Mutating an antibody Fv against a fungal cytochrome b5 heme-binding domain-containing protein

Target sequence: MSSNTQVYSTKEVETHTTEQSAWVIIEGNVYDVTDFLEDHPGGKEILLSNCGKDSTELFQEYHTKKILAKTAEPMKIGVIAADSKI

Starting Fv, numbered sequentially along each chain: VH: QVQLVQSGAEVKKPGASVKVSCKASGYTFTNYSINWVRQATGQGLEWMGWIYMGKDLTGYAQKFQGRVTMTRNTSISTAYMELSSLRSEDTAVYYCARMAALFFSAFLDYWGQGTTVTVSS VL: QSVLTQPPSVSAAPGQKVTISCSGSSSNIGKYGVSWYQQLPGTAPKLLIYDNDDRPSGIPDRFSGSKSGTSATLGITGLQTGDEADYYCGTVEGPSQGLLVFGGGTKLTVL

In silico complex, binder last:
């Protein structure tokens, strides 16, 4: 199996809200931002406050495919399940 | 339409305090921080600090530490900046602005109209 | 004494091109994206460019941005008299706790 896109539920993502494990959903993608928290340009606590949930609205005006591919792709760990999406 | 509307001009004496308000509309207020930036006549932009609206978190520029207090009232989508122990050098236009953050970028995407604060003896 | 260095002024004729430079360091421009702000006389600043080279909705493509190493550049082509303004670069100073820094500003005159 050459490509395994991991699928997560919103319930699982909700458990990742600490400095030890921090995940965020942006446009259906799940990102592990744990090792990025200290470098977040908006501040660690602000990013952490938006983990464990869909934060697409926070990024929606400024998320281009280019920005996600260049800067966020190394942190992507999977996608949100279709049935969990609203 | 994101909109930030600030309180009106203030005239103060040295040693007084000023509190400027910034009422936001057109977006989910608690998802963003509000930054405060001032500009003296004929001068550049000077960043003062931020307040996050989702939690009681602030970050102040070192120059203003001890003189500035930023607060919020989320029920009316309003941010406040209070500057104490005013001096003539604090005469400036004070702006509130919303901060947007990407993974390696932060910037001020929408600005209030500015509030002129004049400190004169 | 700005952390980010800009020329104090630039000028060019209508229809021409100008560039405005912004010099920083590895802890700011070298690590974080650059934004550019236009301030027309008597008005609040307006976001012109974010994340080095992206334009918000409503900004015409004759405004462009770029970054190389610890320096950034704003380019303006097809200059119009309405482009007379002050231009500021901005970025984050690291390690970040949301610390924004601005350049000293550049006055553009269209002659």
């Amino acid at each position: 199996m050459s490509s395994n896109t991991q699928v997560y539920s919103t319930k699982e993502v909700e458990t990742h809200t600490t400095e030890q494990s921090a995940w965020v959903i942006i446009e259906g993608n799940v990102y592990d931002v744990t090792d990025f928290l200290e470098d977040h340009p908006g501040g660690k606590e602000i990013l952490l406050s938006n983990c464990g949930k869909d934060s697409t609205e926070l990024f929606q005006e400024y998320h281009t495919k280019k920005i996600l591919a260049k800067t966020a792709e190394p942190m992507k760990i999977g996608v949100i399940a279709a049935d969990s999406k609203i | 339409q994101v909109q930030l509307v600030q309180s009106g001009a203030e005239v103060k004496k040295p040693g007084a305090s000023v509190k400027v308000s910034c009422k936001a509309s057109g977006y989910t207020f608690t998802n963003y921080s509000i930054n405060w930036v001032r500009q003296a006549t004929g001068q550049g932009l000077e960043w003062m600090g931020w307040i996050y609206m989702g939690k009681d978190l602030t970050g102040y520029a070192q120059k203003f530490q001890g003189r500035v207090t930023m607060t919020r009232n989320t029920s009316i989508s309003t941010a406040y900046m209070e500057l104490s122990s005013l001096r003539s050098e604090d005469t400036a236009v004070y702006y509130c602005a919303r901060m947007a953050a990407l993974f390696f970028s932060a910037f001020l995407d929408y600005w209030g109209q500015g509030t002129t604060v004049t400190v004169s003896s | 004494q700005s952390v980010l260095t800009q020329p104090p002024s630039v000028s060019a004729a209508p229809g021409q091109k100008v560039t405005i430079s912004c010099s920083g360091s590895s802890s700011n421009i070298g690590k974080y994206g650059v934004s550019w702000y236009q301030q027309l006389p008597g008005t609040a600043p307006k976001l012109l460019i974010y994340d080095n080279d992206d334009r918000p909705s409503g900004i015409p493509d004759r405004f462009s941005g770029s970054k190389s190493g610890t320096s950034a550049t704003l380019g303006i082509t097809g200059l119009q008299t309405g482009d007379e303004a002050d231009y500021y670069c901005g970025t984050v100073e690291g390690p970040s706790q949301g610390l924004l820094v601005f350049g000293g500003g550049t006055k553009l005159t269209v002659l």

All structures and binding effects described here are computed predictions, not experimental measurements.

Problem 1. How does the starting design respond to heavy-chain p.Ser105Trp with light-chain p.Asp53Glu/p.Gly98Asp?

Solution. The variant ranks far lower, so the start remains the working design. The original residues touch the target lightly at most, and all three replacements are larger. The variant cannot be placed reliably on the target, so contacts cannot explain the drop.

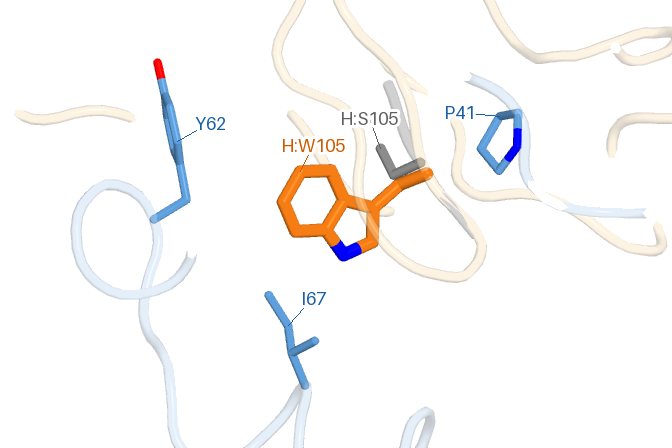
Heavy-chain p.Ser105Trp with target Pro41, Tyr62 and Ile67, showing the old side chain in gray, the new in orange and target residues in blue. Here and below, any dashes link polar atoms that lie close in one sampled model; the text goes by what most predictions agree on, which may be fewer bonds.

Problem 2. What follows from heavy-chain p.Ala106Tyr with light-chain p.Lys31Tyr/p.Tyr32Lys?

Solution. This step ranks lower and is dropped. Originally, heavy-chain Ala106 and light-chain Tyr32 rest against target Pro41, while target Asp39 takes a salt bridge from light-chain Lys31 and a backbone hydrogen bond from Tyr32. Exchanging charge and ring may disrupt that arrangement, but the new binding geometry is uncertain.

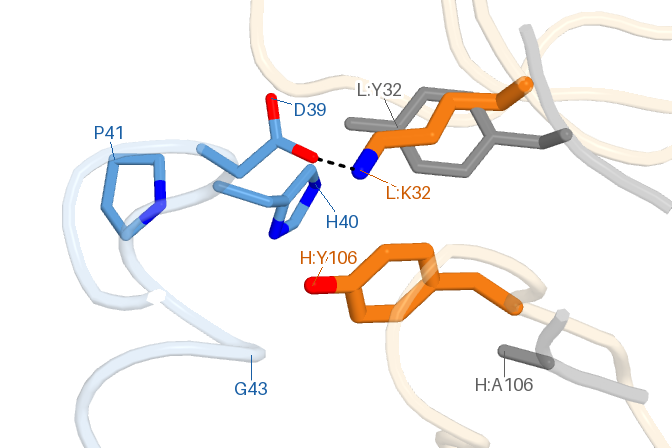
Heavy-chain p.Ala106Tyr and light-chain p.Tyr32Lys with target Asp39, His40, Pro41 and Gly43.

Problem 3. What does heavy-chain p.Ala101Val do alone?

Solution. It is predicted to stabilize the complex and enters the working design. In CDR-H3, alanine only grazes target His40, Gly42 and Phe59, whereas valine packs against His40 and Gly42. Its two extra methyl groups probably fill space beside this target loop.

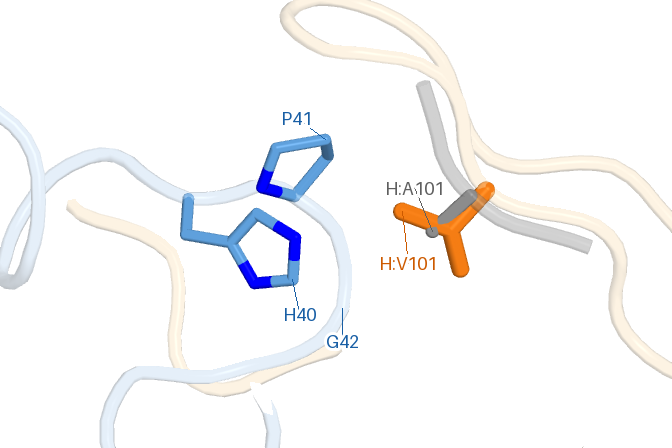
Heavy-chain p.Ala101Val with target His40, Pro41 and Gly42.

Problem 4. How does heavy-chain p.Tyr52Ile/p.Phe103Trp fare with light-chain p.Gly98Pro?

Solution. It ranks far lower and is discarded. Heavy-chain Phe103 occupies a hydrophobic patch formed by target Ile26, Phe36, Phe59, Ala72 and Met75. Tryptophan touches more residues there but may be too bulky. Heavy-chain Ile52 loses tyrosine's hydrogen bond to target Asn50, and nearby CDR-H2 residues release target Ile46. Light-chain Pro98 gains packing on target Gly42 and Gly43. No single mutation can be blamed.

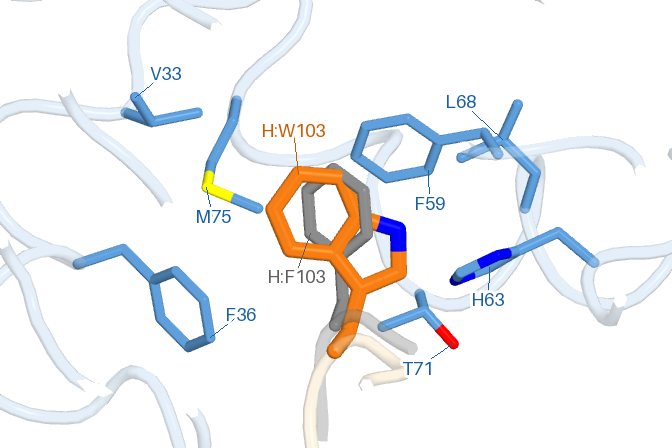
Heavy-chain p.Phe103Trp with target residues including Val33, Phe36, Phe59 and Met75.

Problem 5. What about heavy-chain p.Tyr52Met/p.Phe103Val with light-chain p.Lys31Arg?

Solution. The combination is predicted to destabilize the complex and is not kept. Light-chain Arg31 preserves the salt bridge to target Asp39, but heavy-chain Met52 loses the bond to target Asn50. Heavy-chain Val103 reaches only target Phe36 and Thr71, suggesting that it underfills the hydrophobic patch.

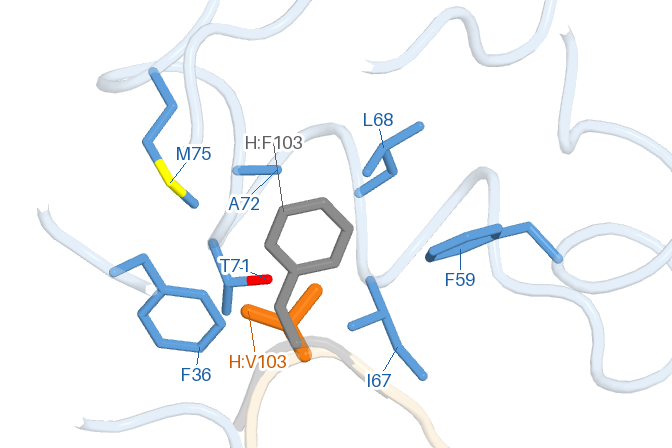
Heavy-chain p.Phe103Val with target residues including Phe36, Phe59, Thr71 and Met75.

Problem 6. Where does light-chain p.Tyr50Met/p.Gln97Asp/p.Gly98Ser rank?

Solution. Lower, leaving the working design unchanged. Light-chain Met50, in the framework, still meets target Tyr62. The two CDR-L3 positions lose their faint contacts around target Gly43, and heavy-chain Ala106 comes off target Pro41. A looser fit to that loop may be responsible.

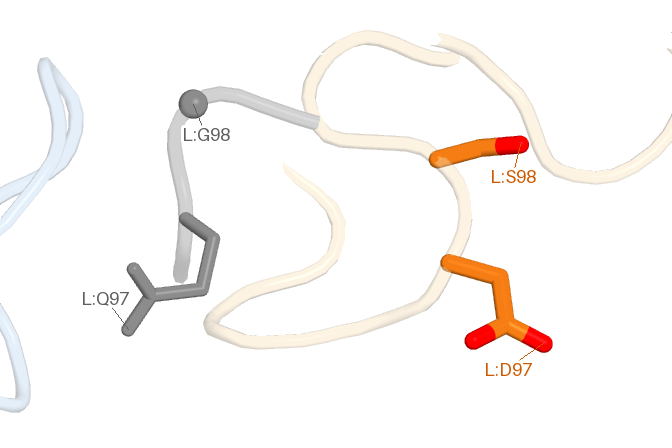
Light-chain p.Gln97Asp/p.Gly98Ser, with the old binder overlaid on the new pose and no target residue near enough to draw.

Problem 7. What is the effect of heavy-chain p.Phe104Tyr/p.Ala106Pro with light-chain p.Pro95Ala?

Solution. The variant ranks higher, and all three mutations carry forward. The ring at heavy-chain 104 moves from target Phe36 to Phe59, Tyr62 and Ile67. Heavy-chain Pro106 keeps the contact with target Pro41 and may stiffen CDR-H3, whose Val101 and Leu102 shift toward target Ile46, Leu47 and Asn50. Where light-chain Pro95 only brushed target Glu38, alanine packs against target Asp39 and forms a backbone hydrogen bond with Gly43. This step cannot apportion the credit.

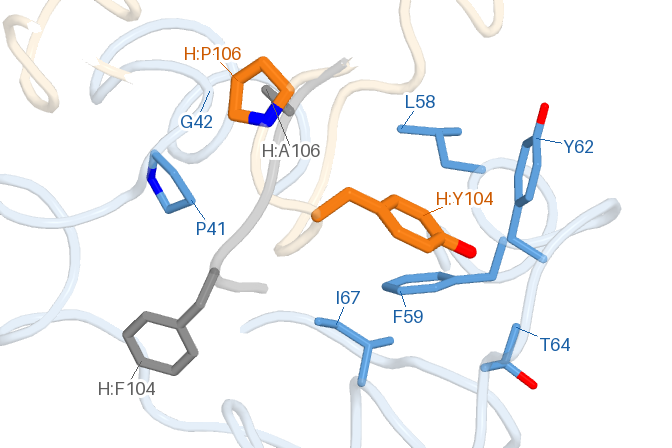
Heavy-chain p.Phe104Tyr/p.Ala106Pro with target residues including Pro41, Phe59, Tyr62 and Ile67, the old binder overlaid on the new pose.

Problem 8. How does heavy-chain p.Pro106Thr/p.Asp109Leu with light-chain p.Ser96His compare?

Solution. It ranks lower and is set aside. Heavy-chain Leu109 removes a negative charge near target Glu61 but sacrifices the hydrogen bond to target Tyr62. Heavy-chain Thr106 scarcely reaches target Pro41, and light-chain His96 loses backbone hydrogen bonds to target Glu38 and Lys44. These losses plausibly outweigh any relief from repulsion.

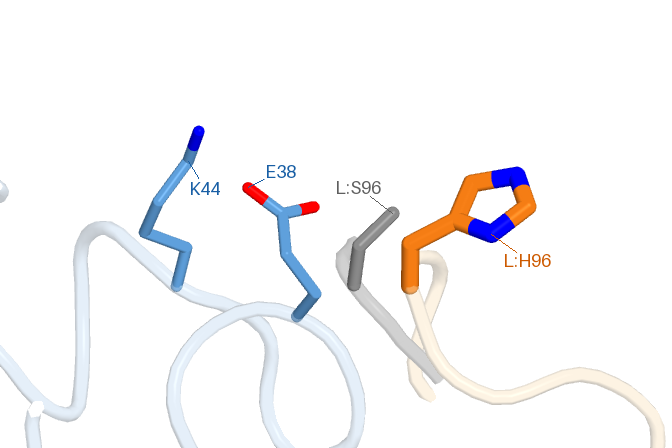
Light-chain p.Ser96His with target Glu38 and Lys44.

Problem 9. What happens with heavy-chain p.Leu57Phe?

Solution. The mutation is predicted to destabilize the complex, so leucine stays. This CDR-H2 leucine lies against target Glu45, and phenylalanine also reaches target Ile46 and Ser49. Elsewhere, light-chain Tyr32 stops packing against target Asp39. The contacts do not clearly explain the result, but extra local packing is evidently no guarantee of a gain.

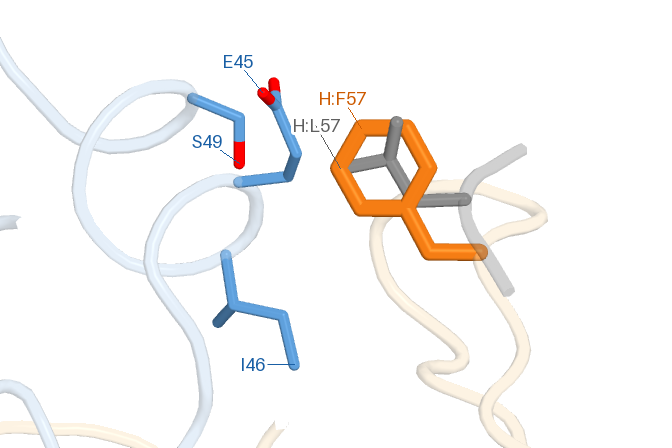
Heavy-chain p.Leu57Phe with target Glu45, Ile46 and Ser49.

Problem 10. What does the heavy-chain reversion p.Pro106Ala do?

Solution. It ranks lower, so proline is retained. Both residues contact target Pro41, but with alanine, heavy-chain Val101 and Leu102 leave target Ile46, Leu47 and Asn50. This isolates a benefit of proline, probably because its restricted backbone shapes CDR-H3.

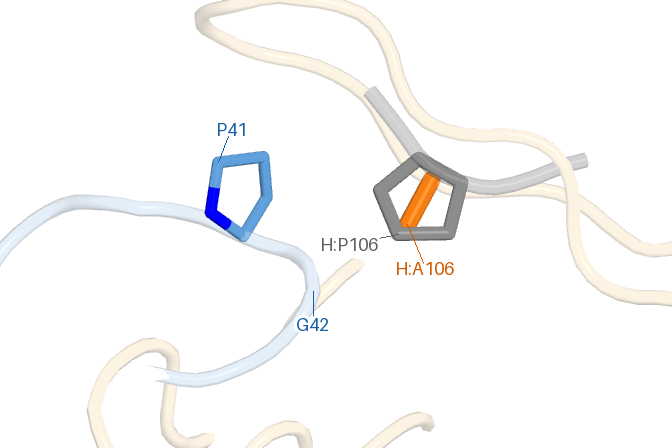
Heavy-chain p.Pro106Ala with target Pro41 and Gly42.

Problem 11. Where does heavy-chain p.Ser33Trp with light-chain p.Tyr32Met/p.Asp51Tyr rank?

Solution. Far lower, and the working design stands. Heavy-chain Trp33 adds packing against target Ile46 and Leu58. However, light-chain Met32 loses the hydrogen bond to the target Asp39 backbone, and light-chain Tyr51 trades salt bridges with target Lys66 and Lys70 for contact with Ile67. Nonpolar contact seems a poor substitute for these polar pairings.

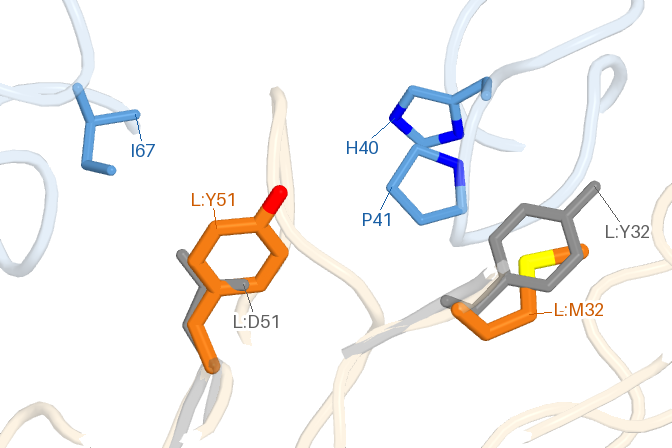
Light-chain p.Tyr32Met/p.Asp51Tyr with target His40, Pro41 and Ile67, the old binder overlaid on the new pose.

Problem 12. What results from heavy-chain p.Leu57Tyr/p.Leu102Met with light-chain p.Gly98Tyr?

Solution. The step is predicted to destabilize the complex greatly and is rejected. Heavy-chain Leu102 contacts target Ile46, Leu47, Asn50, Leu58 and Phe59, while methionine retains only Phe59, so the branched side chain may fit better. Heavy-chain Tyr57 still touches target Glu45. Light-chain Tyr98 gains loop packing and a hydrogen bond to the target Lys44 backbone, though its bulk could carry a cost.

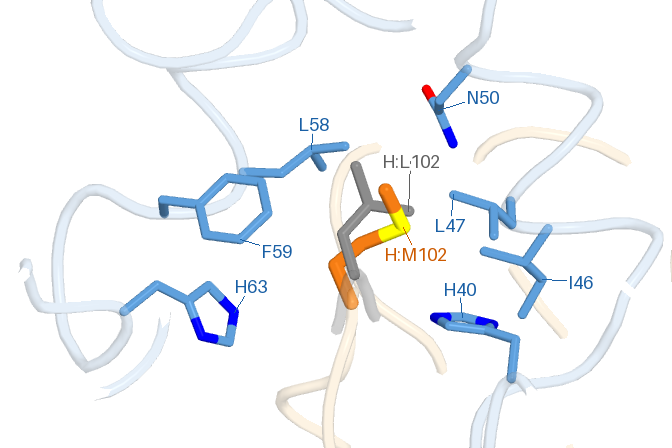
Heavy-chain p.Leu102Met with target residues including Ile46, Leu47, Asn50, Leu58 and Phe59.

Problem 13. How does heavy-chain p.Met99Leu fare with light-chain p.Gly98Pro/p.Leu100Trp?

Solution. It ranks higher and becomes the working design. Light-chain Pro98 settles against target Pro41, Gly42 and Gly43, which glycine only skimmed. Heavy-chain Leu99 hardly touches the target and light-chain Trp100 makes no lasting contact, so any effect of theirs is probably indirect. The pose shifts: heavy-chain Lys55 gains a salt bridge to target Glu45, while heavy-chain Tyr52 loses its bond to target Asn50. The same proline appeared in step 4, so its outcome depends on the accompanying changes.

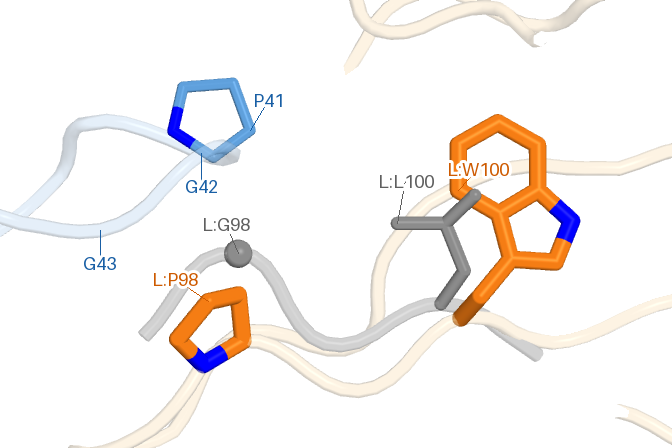
Light-chain p.Gly98Pro/p.Leu100Trp with target Pro41, Gly42 and Gly43.

Problem 14. What follows from heavy-chain p.Val101Leu/p.Phe103Leu with light-chain p.Tyr50Val?

Solution. The variant ranks far lower and is dropped. Heavy-chain Leu101 adds contacts with target Gly42 and Ile46, but heavy-chain Leu103 loses target Ile26, Phe59, Ile67 and Met75, again suggesting an underfilled patch. Light-chain Val50 also gives up packing against target Tyr62 and a hydrogen bond to the His63 backbone.

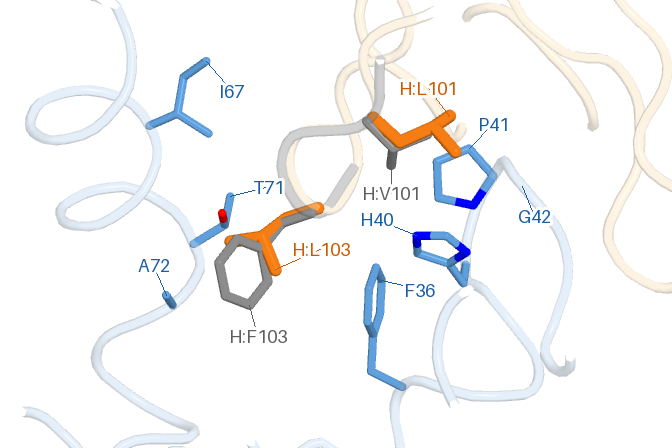
Heavy-chain p.Val101Leu/p.Phe103Leu with target residues including Phe36, His40, Pro41 and Thr71.

Problem 15. What does heavy-chain p.Tyr52Phe change?

Solution. The rank is essentially unchanged, and tyrosine stays. Phenylalanine keeps the packing against target Ile46 and Ser49 but cannot hydrogen-bond to Ser49, so the hydroxyl appears to contribute little.

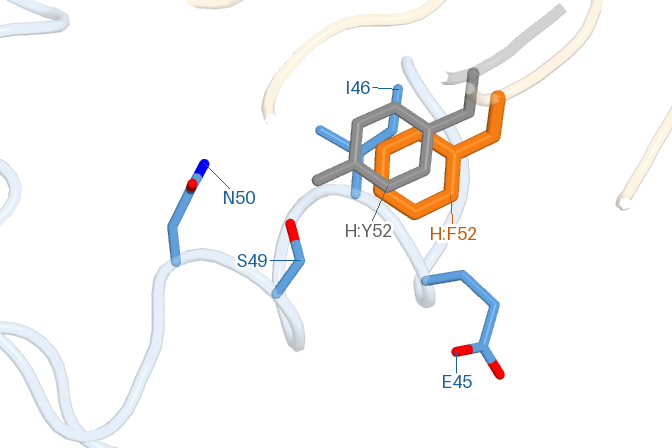
Heavy-chain p.Tyr52Phe with target Glu45, Ile46, Ser49 and Asn50.

The best design comes from step 13 and ranks far higher than the start, with a confidently predicted interface. It carries heavy-chain p.Met99Leu/p.Ala101Val/p.Phe104Tyr/p.Ala106Pro and light-chain p.Pro95Ala/p.Gly98Pro/p.Leu100Trp.

Final sequence: VH: QVQLVQSGAEVKKPGASVKVSCKASGYTFTNYSINWVRQATGQGLEWMGWIYMGKDLTGYAQKFQGRVTMTRNTSISTAYMELSSLRSEDTAVYYCARLAVLFYSPFLDYWGQGTTVTVSS VL: QSVLTQPPSVSAAPGQKVTISCSGSSSNIGKYGVSWYQQLPGTAPKLLIYDNDDRPSGIPDRFSGSKSGTSATLGITGLQTGDEADYYCGTVEGASQPLWVFGGGTKLTVL

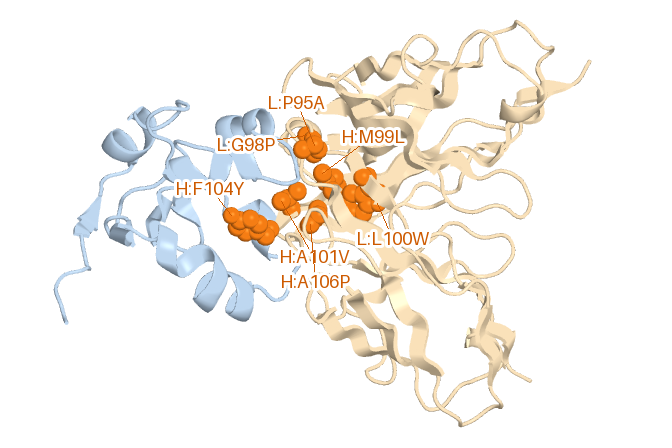
The final complex, with the target pale blue, the binder pale orange and side chains that differ from the start as orange spheres.

The predictions favor a hydrophobic CDR-H3, with heavy-chain Phe103 in the patch around target Phe36, Phe59 and Met75, flanked by heavy-chain Leu102 and Tyr104. Around target Pro41 they favor compact nonpolar residues: heavy-chain Val101 and Pro106, each supported by a single mutation, and light-chain Pro98, supported only in combination. At heavy-chain 52, either tyrosine or phenylalanine suits target Ile46.

The favored design also pairs charges: light-chain Lys31 with target Asp39, light-chain Asp51 with target Lys66, and heavy-chain Lys55 and Arg98 with target Glu45 and Glu61, respectively. Light-chain Tyr32 and Tyr50 and heavy-chain Asp109 add hydrogen bonds. The predictions disfavor trading such polar contacts for packing, placing an aromatic ring at heavy-chain 57, or making heavy-chain 103 larger or smaller, although most of that evidence comes from combined mutations.